The target was a BolA family transcriptional regulator from Pseudomonadota.

Target sequence: METSETSETSMVTPEDIKSWITEKLPCDYIELDGDGQHFQAVIVSPAFAGKNTIQQHRLVYDALGTRMHAQIHALSMKTYTPEDWAAR

Starting minibinder sequence: QNPPVTLNFLLVMDMKGKPEVQPQSGTREQAERAAELLVNLPEVQEILKRNDKPDDAGKEIRDFIRKKYKAKVEWDVDDKGNIWLLIEGFTLQ

Backbone model:
């Protein structure tokens, strides 16, 4: 069962994190950057409407699931509704 | 003498004061040290002991951290009763 040669998943990239988030969370805009340990996200989603900052961040953590603990060392994020993003 | 480190991190704790952290700046070790310091403060322990509801404890802990550390703190309680504190500008000596 163990295949240690899955090379495309051996190092987490910003693109991996972006894909994992967008698979489960509708995003009007998403930007990921990072160096393999510290990652920075800007995430714009209509799903954030009516939610405080913690609730918005929890939606992102829920989308990432166990990957947030197992594969992502540190994730800083700025979350916006489409309205808040447009007004920035 | 080392300069102070300013940290941004997420702290999640239960009503027994058991912490978990997610670093947003700095290292995991720094965030863990900050969380351990905070949960072991007598003021935080007393808040946890005198409050039965996580909402009440969370609000008091948020206000305490804001006042003592001049840090920005967002907070909420999840459906399991855990207190979430998003802390920005926390200075670790």
């Amino acid at each position: 069962m163990e295949t240690s040669e899955t090379s495309e998943t051996s190092m987490v990239t910003p693109e991996d994190i972006k894909s994992w988030i967008t698979e489960k969370l509708p995003c009007d805009y998403i930007e990921l950057d990072g160096d393999g340990q510290h990652f920075q996200a800007v995430i714009v989603s209509p799903a954030f409407a009516g939610k405080n900052t913690i609730q918005q961040h929890r939606l992102v953590y829920d989308a990432l699931g166990t990957r947030m603990h197992a594969q992502i060392h540190a994730l800083s994020m700025k979350t916006y509704t489409p309205e808040d993003w447009a007004a920035r | 003498q080392n300069p102070p480190v300013t940290l941004n991190f997420l702290l999640v704790m239960d009503m027994k004061g058991k912490p978990e952290v997610q670093p947003q700046s700095g290292t995991r070790e720094q965030a863990e040290r900050a969380a351990e310091l905070l949960v072991n403060l007598p003021e935080v322990q007393e808040i946890l002991k005198r409050n039965d509801k996580p909402d009440d404890a969370g609000k008091e802990i948020r206000d305490f951290i804001r006042k003592k550390y001049k840090a920005k703190v967002e907070w909420d309680v999840d459906d399991k009763g855990n207190i979430w504190l998003l802390i920005e500008g926390f200075t670790l000596q």

All structures and effects on binding described here came from computation, not experiment.

The first mutant, Gln22→Trp in the binder's second strand, was predicted to bind far better and became the parent sequence. Gln22 had packed against target Met68 and hydrogen-bonded to the His73 backbone, whereas tryptophan lay against target Tyr61 and His69. Binder Leu10, Pro23 and Gln24 gained contacts with target Ile54, Ala74 and His57, respectively, although binder Trp84 lost Tyr61. The broad indole probably suited this aromatic patch better than a flexible amide.

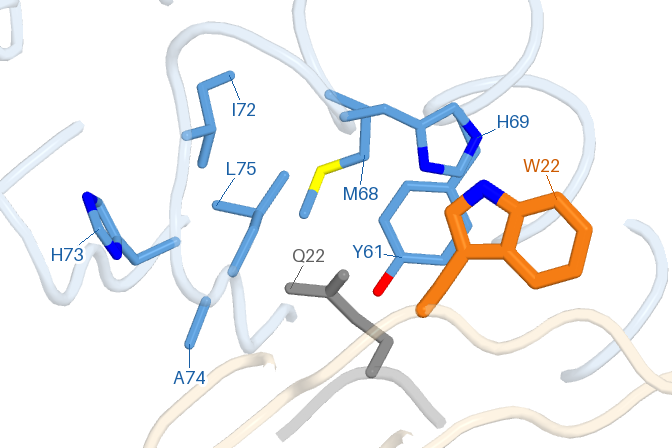
Gln22→Trp near target Tyr61, Met68, His69 and His73, with the old side chain gray, the new one orange and target residues blue. In every panel, a dashed line is a polar contact in that particular model; only those that persist from model to model count as bonds in the text.

Thr27→Ser, in a binder loop, was computed to be unfavorable. Threonine had grazed target His38, and serine grazed His73 as well. Binder Arg28 traded its hydrogen bond to target His69 for bonds with Ile72 and His73, and binder Leu86 reached target Thr53. Removing the methyl group may have let the loop settle less favorably.

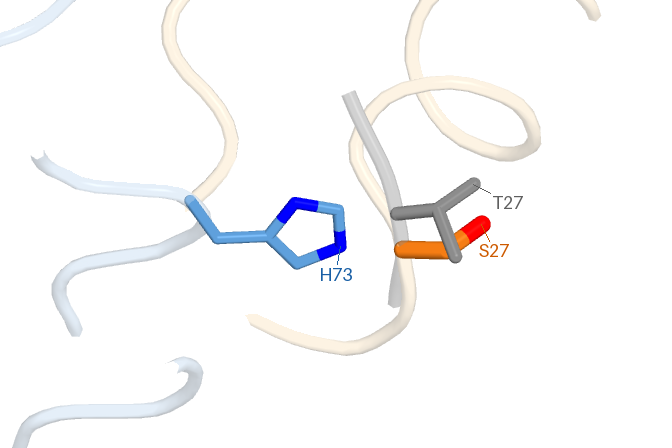
Thr27→Ser beside target His73.

With Arg28→Gly, at the start of the binder's first helix, the modelled interface deteriorated sharply. Arginine had packed against target His69 and hydrogen-bonded to both that residue and the Met68 backbone. Glycine only brushed His73, and its flexibility may also have loosened the helix.

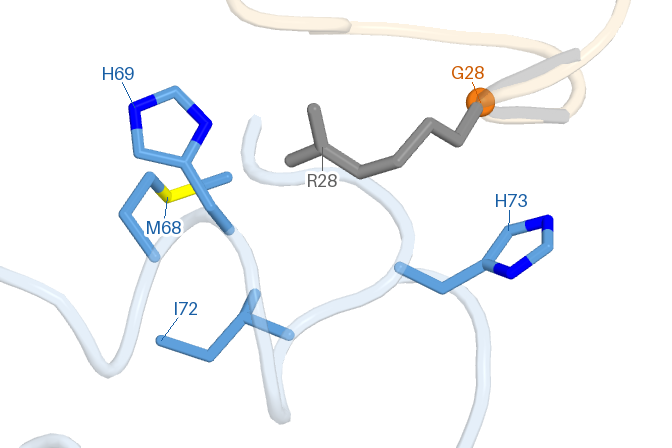
Arg28→Gly with target Met68, His69, Ile72 and His73.

Arg28→Ser was expected to hurt binding badly. The short hydroxyl side chain replaced none of arginine's contacts with target Met68 and His69 and made only marginal contact with His73.

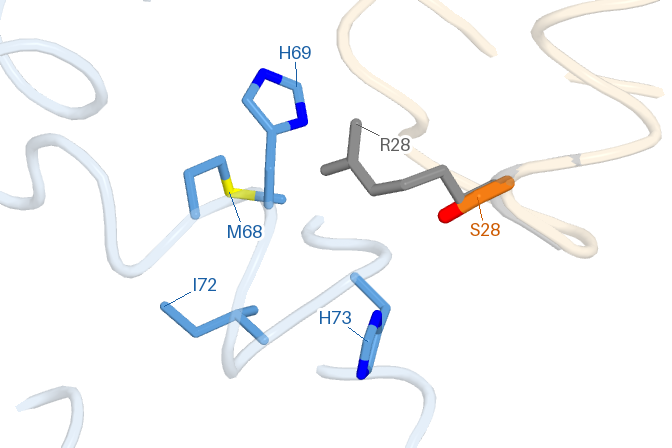
Arg28→Ser near target Met68, His69 and His73.

The loop mutant Gly26→Thr was predicted to bind much worse. The backbone hydrogen bond to target His38 survived and binder Leu86 gained contact with target Thr53, but binder Arg28 lost its hydrogen bonds to target Met68 and His69. A branched residue may have distorted a loop shape that glycine adopted easily.

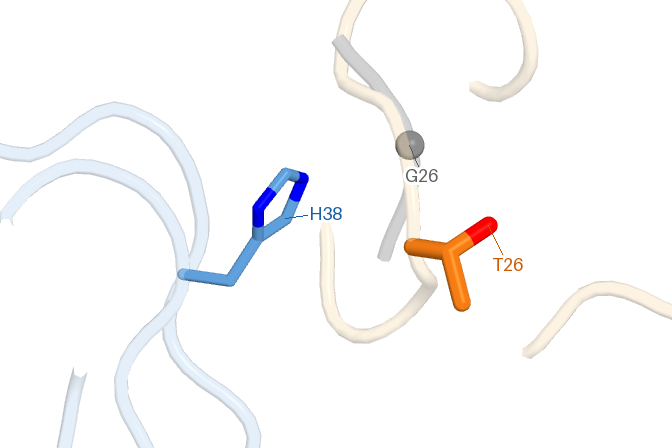
Gly26→Thr beside target His38.

Gln24→Arg, in the same loop, was computed to be strongly unfavorable. Glutamine had hydrogen-bonded to target His57 and Tyr61 while resting against Leu75 and Ser76. Arginine kept only His57 and Ser76, suggesting that the shorter, neutral amide fitted this site more closely.

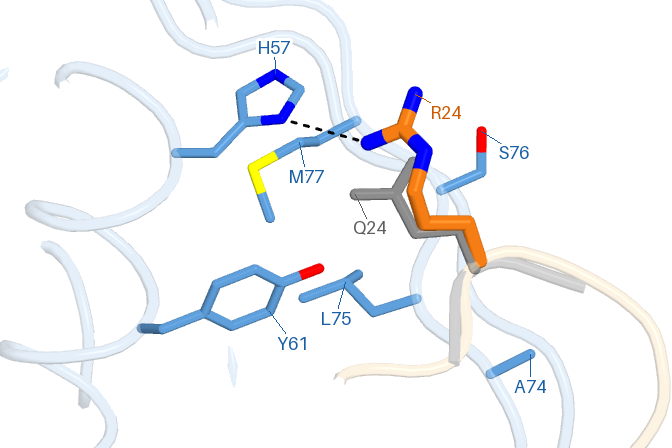
Gln24→Arg among target His57, Tyr61, Leu75 and Ser76.

Asp76→Ile, in the binder's third strand, made the modelled interface deteriorate greatly. Aspartate had packed against target Ile54 and hydrogen-bonded to Gln55. Isoleucine touched both but could not make that bond, and a new backbone hydrogen bond between binder Gln24 and target Ser76 did not compensate. This polar edge of the site seemed to prefer a hydrogen-bond acceptor.

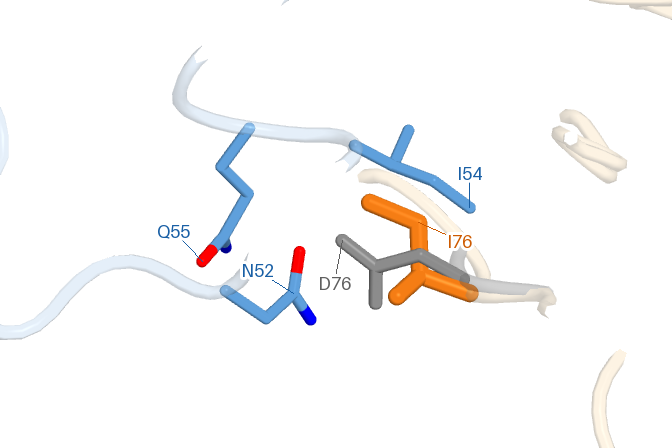
Asp76→Ile with target Asn52, Ile54 and Gln55.

Leu86→Phe, in the binder's fourth strand, left predicted binding about the same and was not kept. The ring retained leucine's contacts with target Ile54 and His57 and added Thr53, while binder Leu10 lost Ile54. The extra bulk apparently redistributed the packing without improving it.

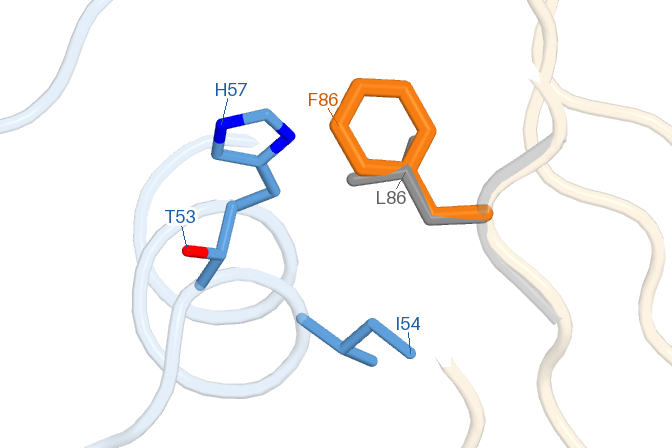
Leu86→Phe against target Thr53, Ile54 and His57.

The Arg28→His mutant was predicted to bind worse. Histidine only skimmed target His69 and His73, without arginine's hydrogen bonds to Met68 and His69. The computed penalty was smaller than with glycine or serine.

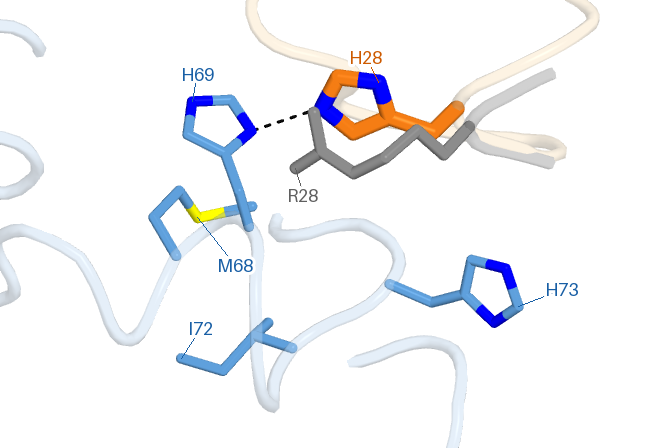
Arg28→His near target Met68, His69 and His73.

Val21→Leu, in the binder's second strand, was expected to hurt. Both side chains made only slight contact with target His69, so the contacts offered no explanation. Valine's greater preference for strands may have mattered next to binder Trp22.

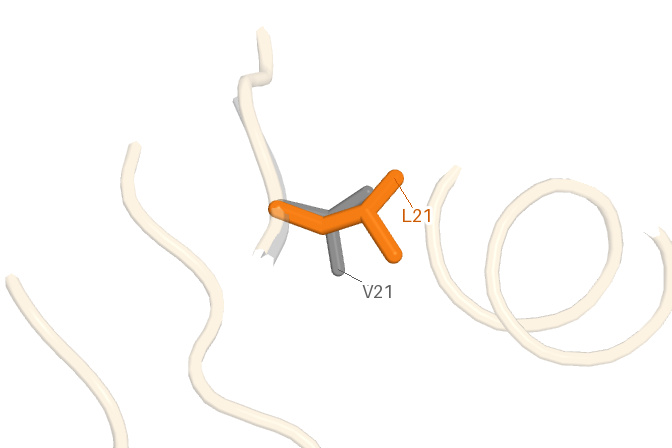
Val21→Leu, with no target residue close enough to be drawn.

For Leu85→Asn, in the binder's fourth strand, the computed effect was unfavorable. Either residue only grazed target Ile54, but binder Arg28 lost its hydrogen bond to target His69. A small polar residue may have supported the binder's sheet less well, affecting the interface indirectly.

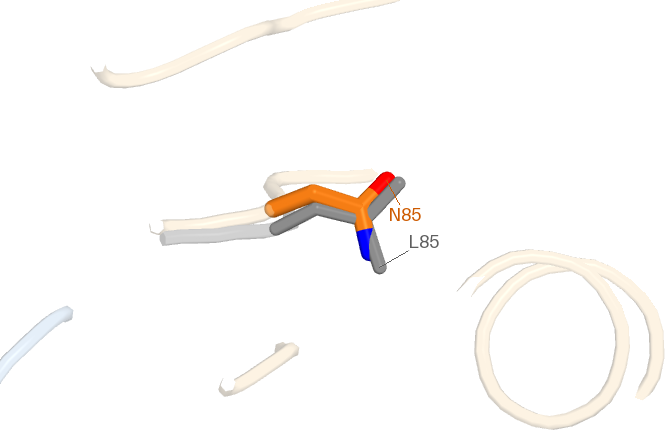
Leu85→Asn, with no target residue near enough to show.

Arg28→Asp was predicted to bind far worse. Aspartate gave up arginine's contacts with target Met68 and His69, and instead packed against and hydrogen-bonded to His73. That new pairing apparently did not offset the lost contacts or the reversal of charge.

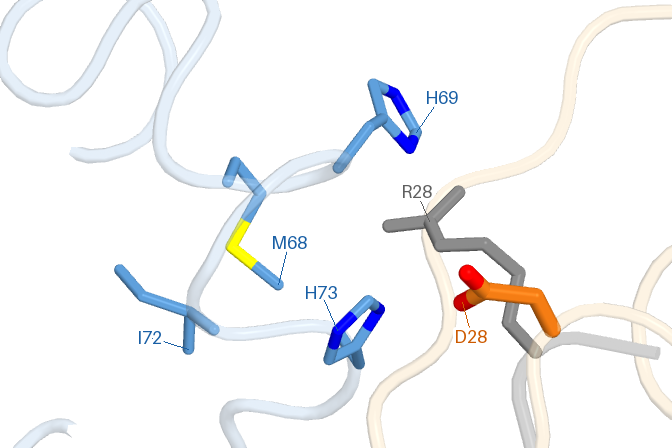
Arg28→Asp with target Met68, His69, Ile72 and His73.

With Arg28→Pro, the modelled interface improved, and this mutant became the parent sequence. Proline also gave up target Met68 and His69, packing only against His73. Arginine's hydrogen bonds were therefore dispensable, and since aspartate had packed on His73 too, that contact alone did not explain the gain. Proline often suits the first turn of a helix, and it may have stiffened this one while presenting a compact, nonpolar surface to the histidine.

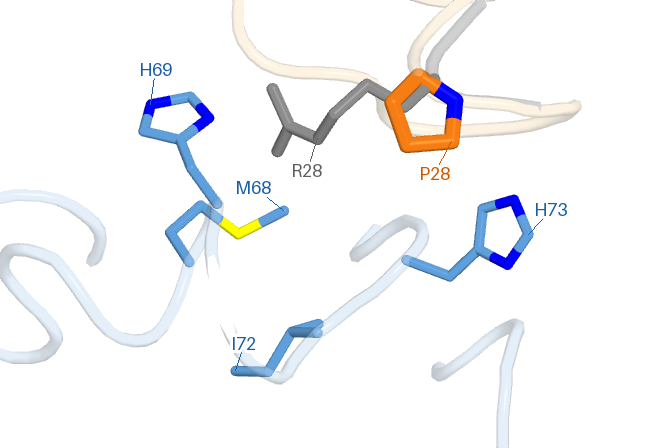
Arg28→Pro near target Met68, His69 and His73.

Pro28→Lys was expected to hurt considerably. Proline's packing against target His73 gave way to a hydrogen bond from the binder backbone to that residue. Lysine restored arginine's charge but not its contacts, and it lacked proline's rigidity.

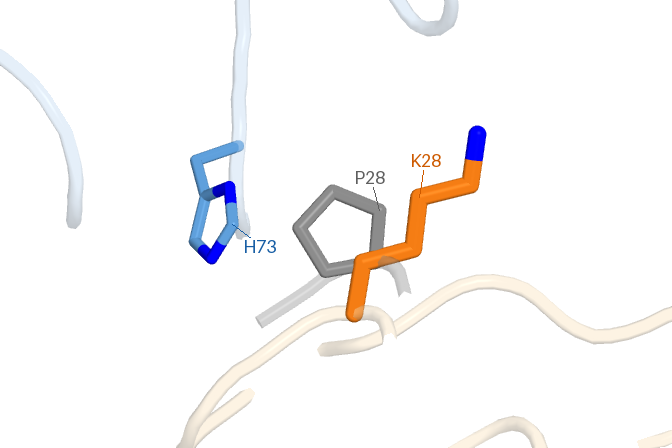
Pro28→Lys beside target His73.

Val12→Arg, in the binder's first strand, was computed to be favorable and was carried into the parent sequence. Neither residue made a stable contact with the target, so the contacts did not explain the gain. A longer-range effect of the added charge was possible but untested.

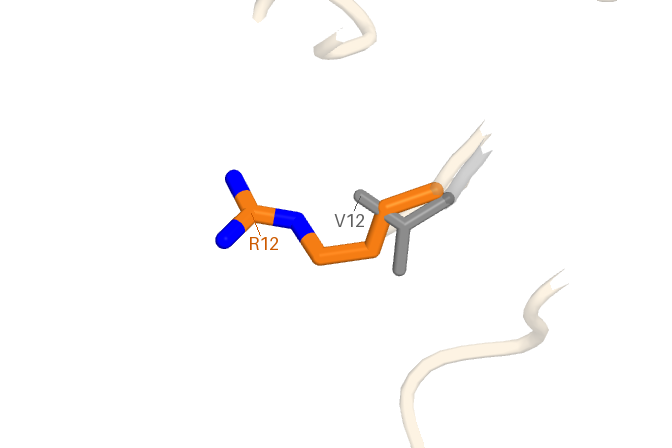
Val12→Arg, with no target residue within drawing range.

Leu85→Met made essentially no difference to predicted binding, and leucine was retained. Both residues only brushed target Ile54. Together with the asparagine mutant, this suggested that the position needed hydrophobic character more than an exact shape.

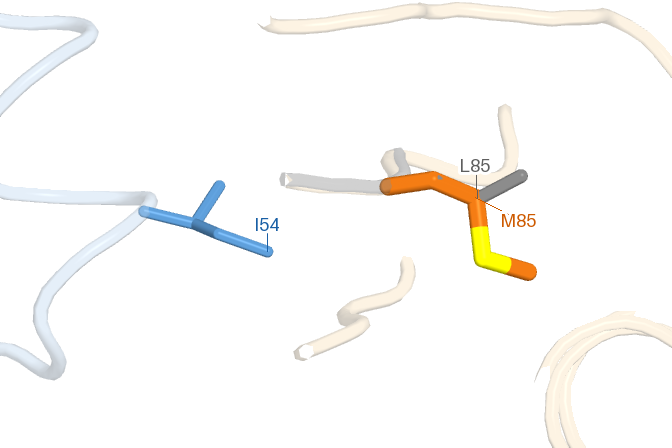
Leu85→Met beside target Ile54.

The best design combined Gln22→Trp, Arg28→Pro and Val12→Arg. It was predicted to bind far better than the starting design, and its interface was modelled with confidence.

Final sequence: QNPPVTLNFLLRMDMKGKPEVWPQSGTPEQAERAAELLVNLPEVQEILKRNDKPDDAGKEIRDFIRKKYKAKVEWDVDDKGNIWLLIEGFTLQ

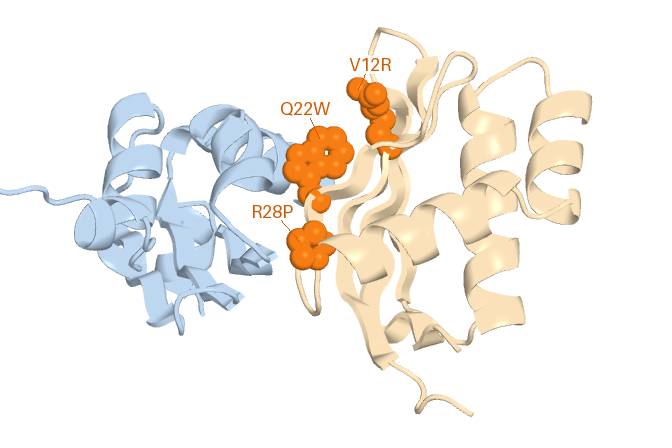
The final complex, with the target pale blue, the binder pale orange and the side chains that differ from the start as orange spheres.

For this target, the predictions favored a large aromatic residue at binder position 22, covering target Tyr61, Met68 and His69. Binder Leu10, Trp84 and Leu86 formed a hydrophobic cluster around target Ile54, reaching Tyr61, Arg58 and His57, respectively, and phenylalanine at 86 brought no predicted gain. Well-matched polar groups completed the site: binder Gln24 hydrogen-bonded to target His57 and Tyr61, and binder Asp76 to target Asn52 and Gln55. The backbones of binder Pro23 and Gly26 bonded to target Leu75 and His38. At binder position 28, the predictions favored proline against target His73, with arginine next. Away from close contact, they preferred arginine at 12, valine at 21, threonine at 27 and leucine or methionine at 85.

The changes to avoid in the binder, according to the models, were arginine at 24, a branched residue such as threonine at 26, a nonpolar replacement such as isoleucine at 76, asparagine at 85, and glycine, serine, histidine, aspartate or lysine at 28.